Side-chain changes in a nanobody against a MarR family regulator

The target was a MarR family transcriptional regulator from Cytophagales.

Target sequence, possibly a single domain: MTEQEFTILDELYFLTSYQDLSEAVGLEEAALLNSLKSLLEKKWIRCYKEADQELPYEDTDLEKDYARYYYLASKEGLLKHNQQ

Starting nanobody, numbered sequentially rather than by an antibody scheme: QVQLVESGGGLVQAGGSLRLSCAVSGRTSDITAAGWFRQAPGKEREFVATIDVSGDKILYADSVKGRFTISRDTAKNMVFLQMNSLKIEDTALYYCAVKIRIIRPGTGKTVTANYWGQGTQVTVSS

Structure prediction before any mutation:
């Protein structure tokens, strides 16, 4: 787990919009997007459309739509976070 | 430190209602958000509802939208979840949680801490 991934997981104990996450972690947009891709691929976070519908990773279009999504740490992500 | 105590769980028939309460004590002035989560045996913990410090940003899980209502009494440091039209699939251990953002003395850096209650059981029967 990278330091950036750890910081992101701290903010995702609660369901969080991309905008609120970006403001909270203070990462550059490219760095944040790359971290979100990695966390989703690892199944350490979950992705939601418009806060009321979870999307499986295969149904996301992160390159196009990452800023429209909400994110939440998964059980596995929280377990990995706590092991650090 | 912050401590959370949930109450109001119990056994209820499908279609019924329950109101969960969460009493928050300790260093409560730094709370930026509160929420309810649930976990059924063998399943991942699920987001249910969150409310921010202002009360303006309220989010619901799709599965509970229109049936559950989160609210706060900030003067009494209470968080509530009104659960209506309960379904068998709502059966779970329900946790109250708060997000606290503090500035570390000496460094000025912001830190996030999340505090959880021990949960209150909700069981919905047919």
């Amino acid at each position: 787990m990278t330091e950036q991934e750890f910081t992101i997981l701290d903010e995702l104990y609660f369901l969080t919009s991309y905008q609120d996450l970006s403001e909270a972690v203070g990462l550059e947009e490219a760095a944040l997007l790359n971290s979100l891709k990695s966390l989703l691929e690892k199944k350490w976070i979950r992705c939601y459309k418009e806060a009321d519908q979870e999307l499986p990773y295969e149904d996301t279009d992160l390159e196009k739509d990452y800023a429209r999504y909400y994110y939440l740490a998964s059980k596995e992500g929280l377990l990995k976070h706590n092991q650090q | 430190q912050v401590q959370l105590v949930e109450s109001g769980g119990g056994l209820v028939q499908a279609g019924g209602s329950l109101r969960l309460s969460c009493a928050v004590s300790g260093r409560t002035s730094d709370i930026t958000a509160a929420g309810w989560f649930r976990q059924a045996p063998g399943k991942e913990r699920e987001f249910v509802a969150t409310i921010d410090v202002s009360g303006d940003k309220i989010l619901y899980a799709d599965s509970v939208k229109g049936r559950f209502t989160i609210s706060r009494d900030t003067a009494k440091n209470m968080v509530f979840l009104q659960m209506n039209s309960l379904k068998i699939e709502d059966t779970a251990l329900y946790y109250c949680a708060v997000k606290i953002r503090i500035i570390r003395p000496g460094t000025g850096k912001t830190v996030t801490a999340n505090y959880w209650g021990q949960g209150t059981q909700v069981t919905v029967s047919s």

Nothing was measured in the laboratory; all structures and effects on binding are computed predictions.

Design 1. According to the prediction, the variant with valine in place of Leu59 (CDR2) and tyrosine in place of Val98 (CDR3) bound about as well as its parent, the starting nanobody. Leu59 had rested against target Leu15, and valine also reached target Tyr48 and Leu72. Position 98 still only grazed target Phe14, while binder Asn114 lost contact with target Tyr13. Gains and losses may have cancelled, and neither change was kept.

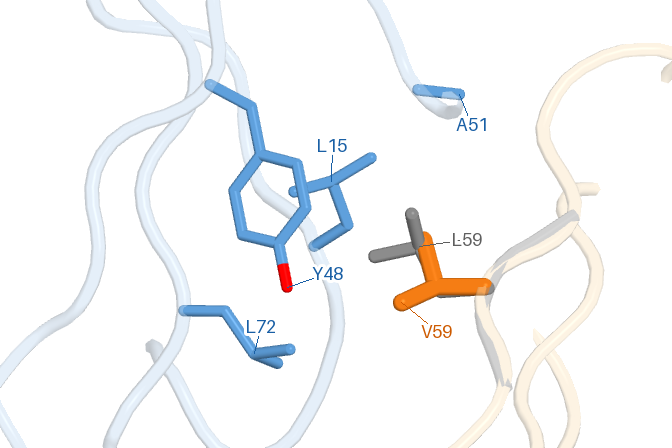
Valine in place of Leu59 near target Leu15, Tyr48 and Leu72, with the old binder laid onto the new pose (old side chain gray, new orange, target residues blue). The close-ups each come from a single predicted structure, whose polar contacts are dashed; a bond that most other predictions lack is treated as absent in the text.

Design 2. Against the parent, methionine in place of Leu59 with isoleucine in place of Lys99 (CDR3) likely lost on binding. No reliable complex was modelled. Lys99 had formed a salt bridge with target Glu11 and lain against target Phe14. Isoleucine cannot pair with a carboxylate, a plausible cost, though the methionine may also have mattered.

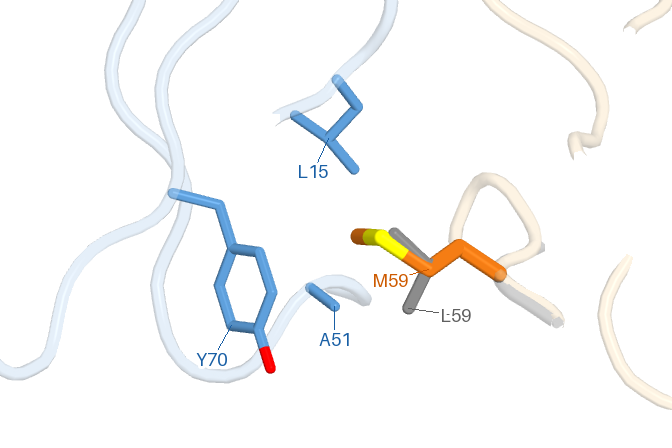
Methionine in place of Leu59, laid onto the parent's pose, near target Leu15, Ala51 and Tyr70.

Design 3. Engineered into the parent, tyrosine in place of Gly35 (CDR1) and serine in place of Thr112 (CDR3) were predicted to loosen binding. The binding position became uncertain. Serine retains the hydroxyl with which Thr112 hydrogen-bonded to target Glu11, so suspicion falls more on the tyrosine, which may not fit where glycine just brushed target Phe14.

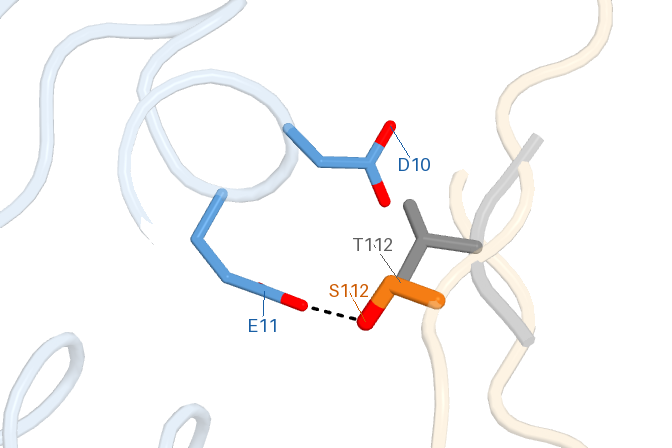
Serine in place of Thr112, with target Asp10 and Glu11.

Design 4. The prediction had the nanobody binding worse than the parent with tyrosine in place of both Ala34 (CDR1) and Lys57 (CDR2), isoleucine in place of Thr50 (CDR2) and leucine in place of Asn114 (CDR3). Ala34, Thr50 and Asn114 had bordered the target's Tyr13 and Phe14, and Lys57 had paired with its Asp20. Added bulk may have crowded the two rings, but without a dependable structure no single change could be blamed.

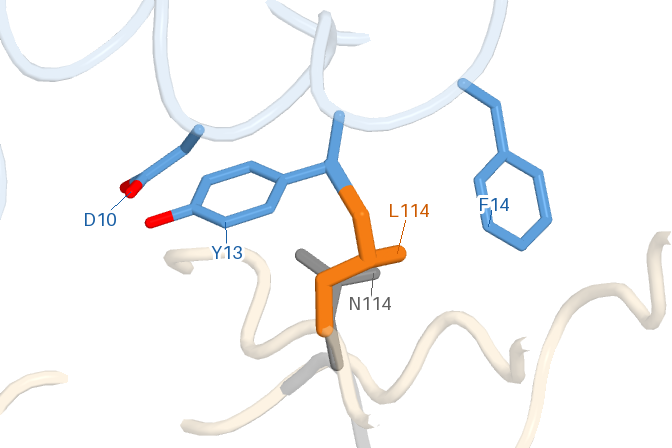
Leucine in place of Asn114, with target Asp10, Tyr13 and Phe14.

Design 5. Lysine in place of Leu59 with serine in place of Asn114 likely lost to the parent on binding. The model could not place this variant with confidence. Lysine would bring a charge against the hydrophobic target Leu15, and serine would offer less surface to target Tyr13; either could have been costly.

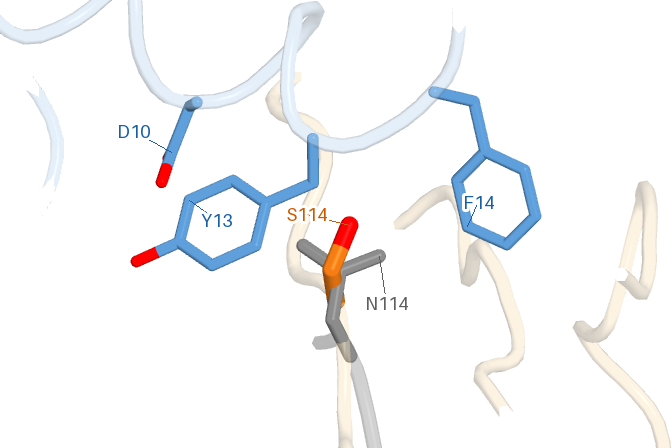
Serine in place of Asn114, with target Asp10, Tyr13 and Phe14.

Design 6. Built into the parent, isoleucine in place of both Lys57 and Arg104 (CDR3) was predicted to preserve binding. Position 57 traded its salt bridge with target Asp20 for glancing contacts with target Leu15, Ala51 and Tyr70, while position 104 made no lasting contact either way. The salt bridge therefore seemed dispensable. With no clear gain, the parent stayed.

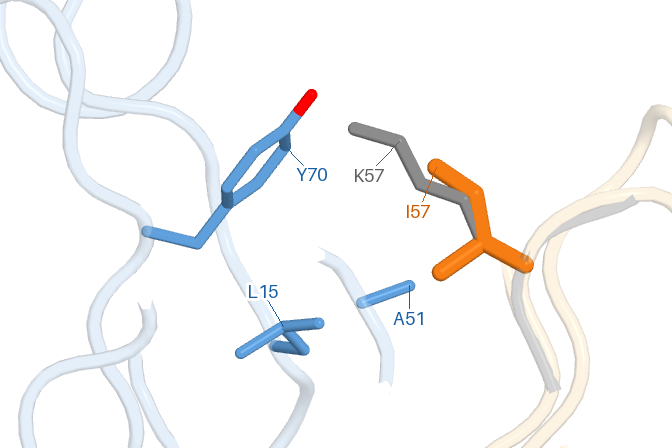
Isoleucine in place of Lys57 near target Leu15, Ala51 and Tyr70, with the old binder laid onto the new pose.

Design 7. According to the prediction, the variant with tyrosine in place of both Lys57 and Lys99 bound worse than the parent. No trustworthy arrangement emerged. The changes removed the charges that had paired with target Asp20 and Glu11. Since design 6 had tolerated losing the first pairing, the second was the likelier cost, although the bulky rings could also have interfered.

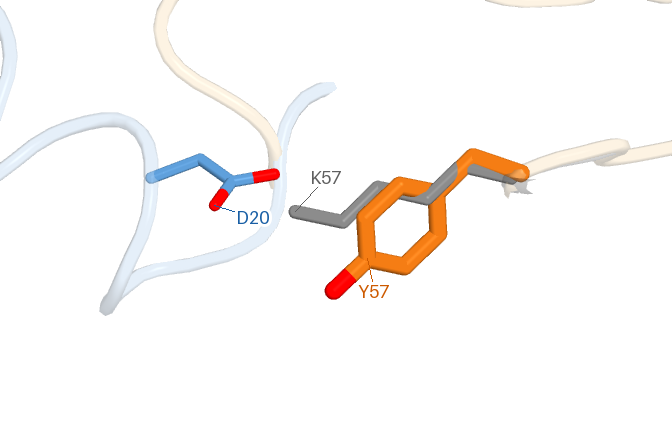
Tyrosine in place of Lys57, laid onto the parent's pose, with target Asp20.

Design 8. Against the parent, isoleucine in place of Ala33 with proline in place of Ala34 likely lost on binding. Both CDR1 alanines had lightly touched target Phe14, and the variant had no well-defined placement. Isoleucine needs more room, and proline restricts the backbone and removes its amide hydrogen, so the loop may have lost its fit around the ring.

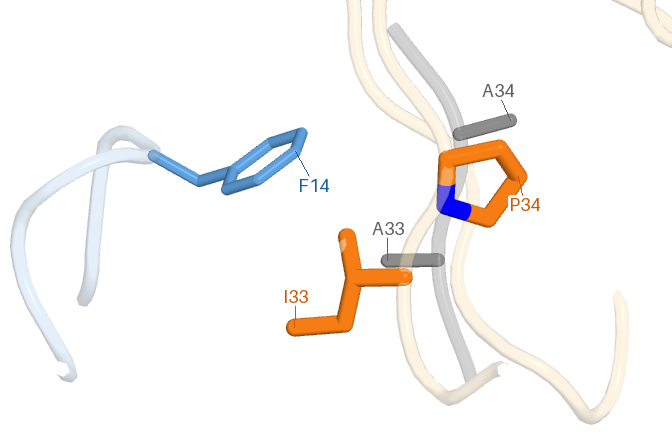
Isoleucine in place of Ala33 and proline in place of Ala34, with target Phe14.

Design 9. Introduced into the parent, phenylalanine in place of Ala97 and alanine in place of Val98 were predicted to weaken binding. The modelled complex was unreliable. These residues at the base of CDR3 had only skimmed target Phe14, so lost contacts explain little. A large ring at 97 may have crowded the site or disturbed the loop's footing.

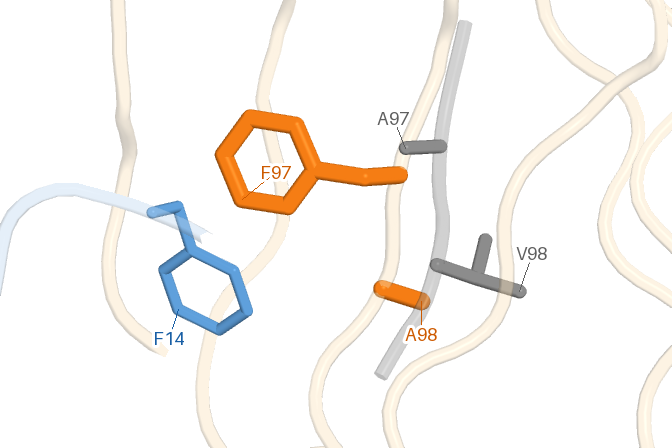
Phenylalanine in place of Ala97 and alanine in place of Val98, with target Phe14.

Design 10. The variant with threonine in place of Gly35 and tryptophan in place of Leu59 was predicted to bind worse than the parent. It found no convincing position on the target. Both changes added volume, beside target Phe14 and Leu15 respectively. As in design 3, position 35 may have lacked room for a side chain, but the tryptophan could equally have been responsible.

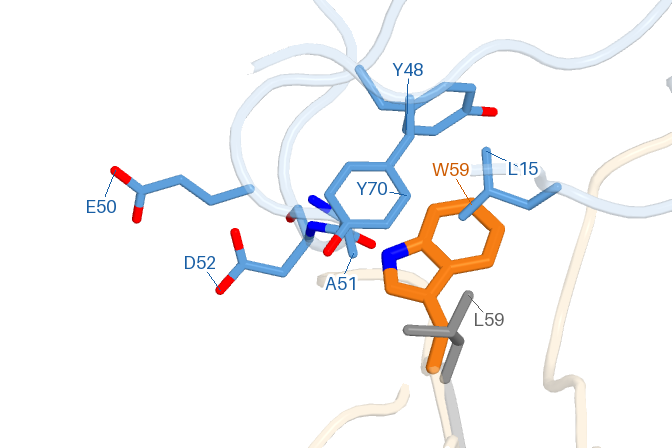
Tryptophan in place of Leu59, laid onto the parent's pose, near target Leu15, Tyr48, Ala51 and Tyr70.

Design 11. Against the parent, isoleucine in place of Lys57 with valine in place of Thr110 (CDR3) likely won on binding, by a wide margin. Thr110 had made no lasting contact, whereas valine, similar in shape but nonpolar, settled against Glu23 and Ala24 on a target helix. Ile57 again gave up target Asp20 and only grazed target Leu15 and Ala51. Elsewhere, binder Arg101 gained a salt bridge with target Glu23, binder Glu46 met target Lys75, and binder Asn114 left target Tyr13. Because Ile57 had brought no clear gain alongside a different change in design 6, the valine probably contributed most. This design became the parent.

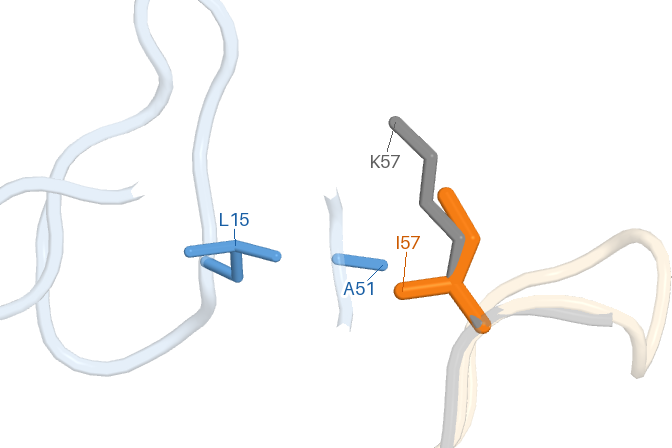
Isoleucine in place of Lys57 near target Leu15 and Ala51, with the old binder laid onto the new pose.

Design 12. Engineered into the new parent, arginine in place of Ser54 and phenylalanine in place of Ile58, both in CDR2, were predicted to tighten binding. Neither old residue had touched the target consistently. The long, positive arginine reached target Asp20, restoring the salt bridge once made from position 57, while Phe58 merely brushed target Ala51. The charge pair is the more evident explanation, though it was not tested alone. Both changes were carried forward.

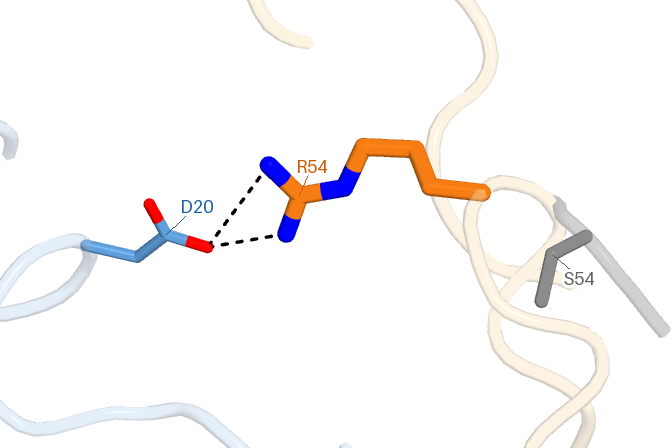
Arginine in place of Ser54, with target Asp20.

Design 13. According to the prediction, the variant with valine in place of both Ala33 and Thr112, histidine in place of Arg54 and serine in place of Leu59 bound far worse than the parent. No credible complex resulted. Valine at 112 cannot hydrogen-bond to target Glu11, the mostly neutral histidine is a poor partner for target Asp20, and serine offers little to target Leu15 and Tyr48. Valine at 33 may also have crowded target Phe14. These costs could not be separated.

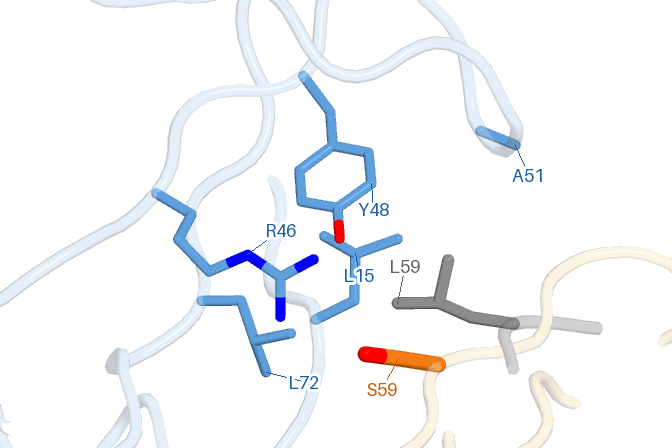
Serine in place of Leu59, near target Leu15, Tyr48 and Leu72.

Design 14. Isoleucine in place of Phe58 with asparagine in place of Thr112 likely lost heavily to the parent on binding. The model gave no secure placement. Isoleucine at 58 had been compatible with the complex in design 11, which points toward position 112. Threonine had both hydrogen-bonded to target Glu11 and pressed against it, and asparagine's longer amide may not have matched that geometry.

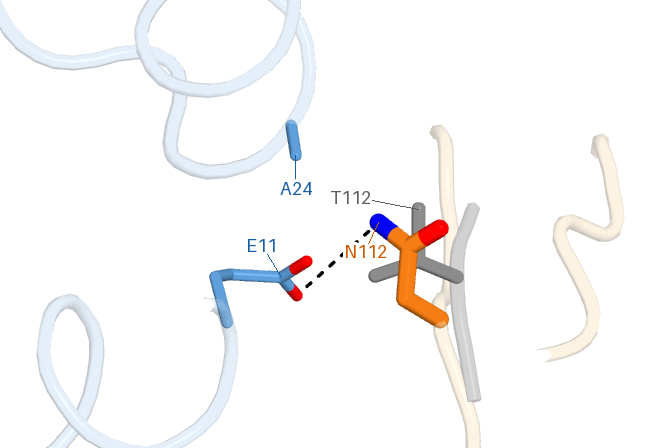
Asparagine in place of Thr112, with target Glu11 and Ala24.

Design 15. Built into the parent, methionine in place of Ala34, lysine in place of Arg54, alanine in place of Ile57 and serine in place of Thr112 were predicted to loosen binding. Lysine lost the salt bridge with target Asp20 despite keeping the charge. Alanine only skimmed target Ala51, against which Ile57 had by now settled, and serine kept the hydrogen bond to target Glu11 but lost the close packing. Position 34 still just grazed target Phe14. The small losses apparently outweighed a new contact between binder Ala97 and that ring.

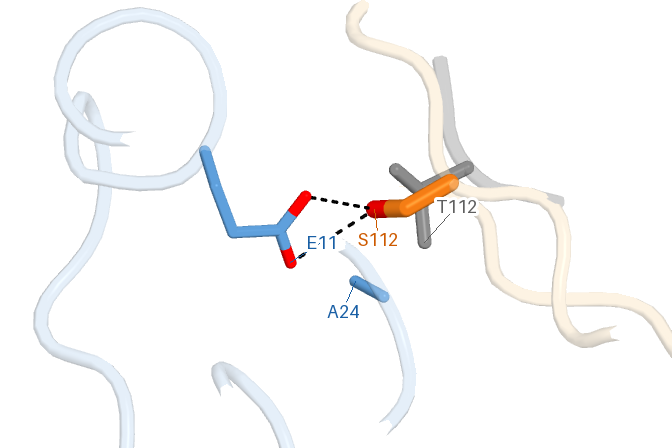
Serine in place of Thr112, with target Glu11 and Ala24.

Design 16. The prediction had the nanobody binding better than the parent with valine in place of Ala34, asparagine in place of Asp52 (CDR2), aspartate in place of Gly55 (CDR2) and arginine in place of Lys109 (CDR3). Neither 52 nor 55 had made a lasting contact before. Asn52, whose amide can donate a hydrogen bond as aspartate cannot, bonded to the backbone of target Leu15. Asp55 hydrogen-bonded to target Tyr70 and lay against it. Binder Ile57 gained packing on both target residues, and binder Arg54 on target Asp20. Val34 still only brushed target Phe14 and Arg109 stayed clear, so the CDR2 pair probably explained the gain. All four changes were kept.

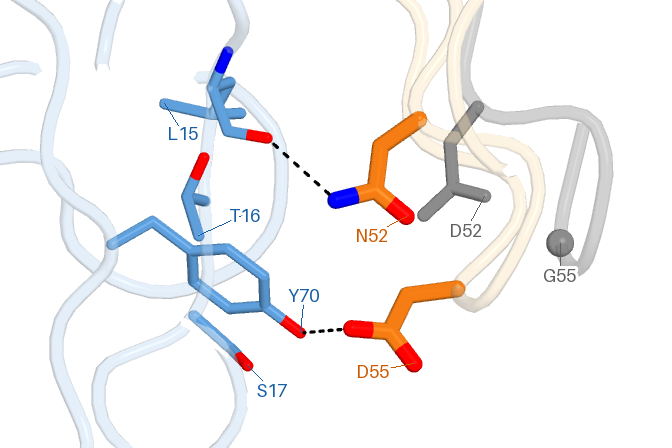
Asparagine in place of Asp52 and aspartate in place of Gly55, with target Leu15, Thr16, Ser17 and Tyr70.

Design 17. Against the parent, tyrosine in place of Asn52 with glutamate in place of Lys99 likely lost on binding, and by a large margin. No dependable structure was obtained. Lys99 had formed a salt bridge with target Glu11, hydrogen-bonded to its backbone and to target Thr16, and lain against target Phe14. Glutamate would set like charges together, while tyrosine would probably forfeit the bond to the target's Leu15 backbone.

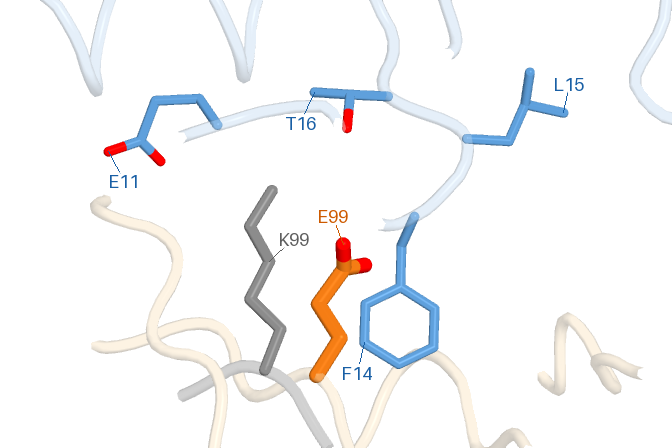
Glutamate in place of Lys99, with target Glu11, Phe14, Leu15 and Thr16.

Design 16 was the best overall, with a confidently modelled interface and predicted binding far better than at the start. It carried Val34, Asn52, Arg54, Asp55, Ile57, Phe58, Arg109 and Val110.

Final sequence: QVQLVESGGGLVQAGGSLRLSCAVSGRTSDITAVGWFRQAPGKEREFVATINVRDDIFLYADSVKGRFTISRDTAKNMVFLQMNSLKIEDTALYYCAVKIRIIRPGTGRVVTANYWGQGTQVTVSS

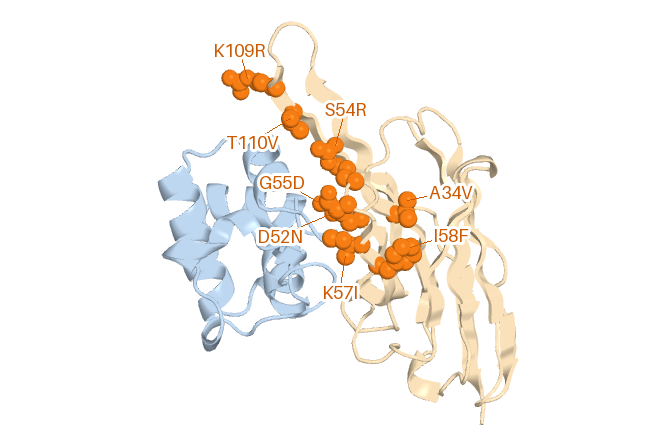
The whole final complex, with the target pale blue, the binder pale orange and the side chains that differ from the start as orange spheres.

The predictions favor a binder that encloses the target's Tyr13–Phe14–Leu15 loop. Binder Phe37 and Trp116 covered Tyr13; Ala33, Phe37, Thr50 and Lys99 surrounded Phe14; and medium-sized aliphatic residues at 57 and 59 met Leu15. For the target's acidic residues, they favor Lys99 and Thr112 at Glu11, Arg54 at Asp20 and Arg101 at Glu23, with a small nonpolar residue at 110 against Ala24. They also favor a hydrogen-bond donor at 52 for the target's Leu15 backbone and an acceptor at 55 for its Tyr70, while framework Glu46 paired with target Lys75.

Although changes always came in combinations, the predictions argue against replacing binder Lys99, Thr112 or Arg54, even with similar residues at the latter two. They also discourage bulk at binder positions 33, 35 and 97 beside target Phe14, and very large or polar side chains at 59.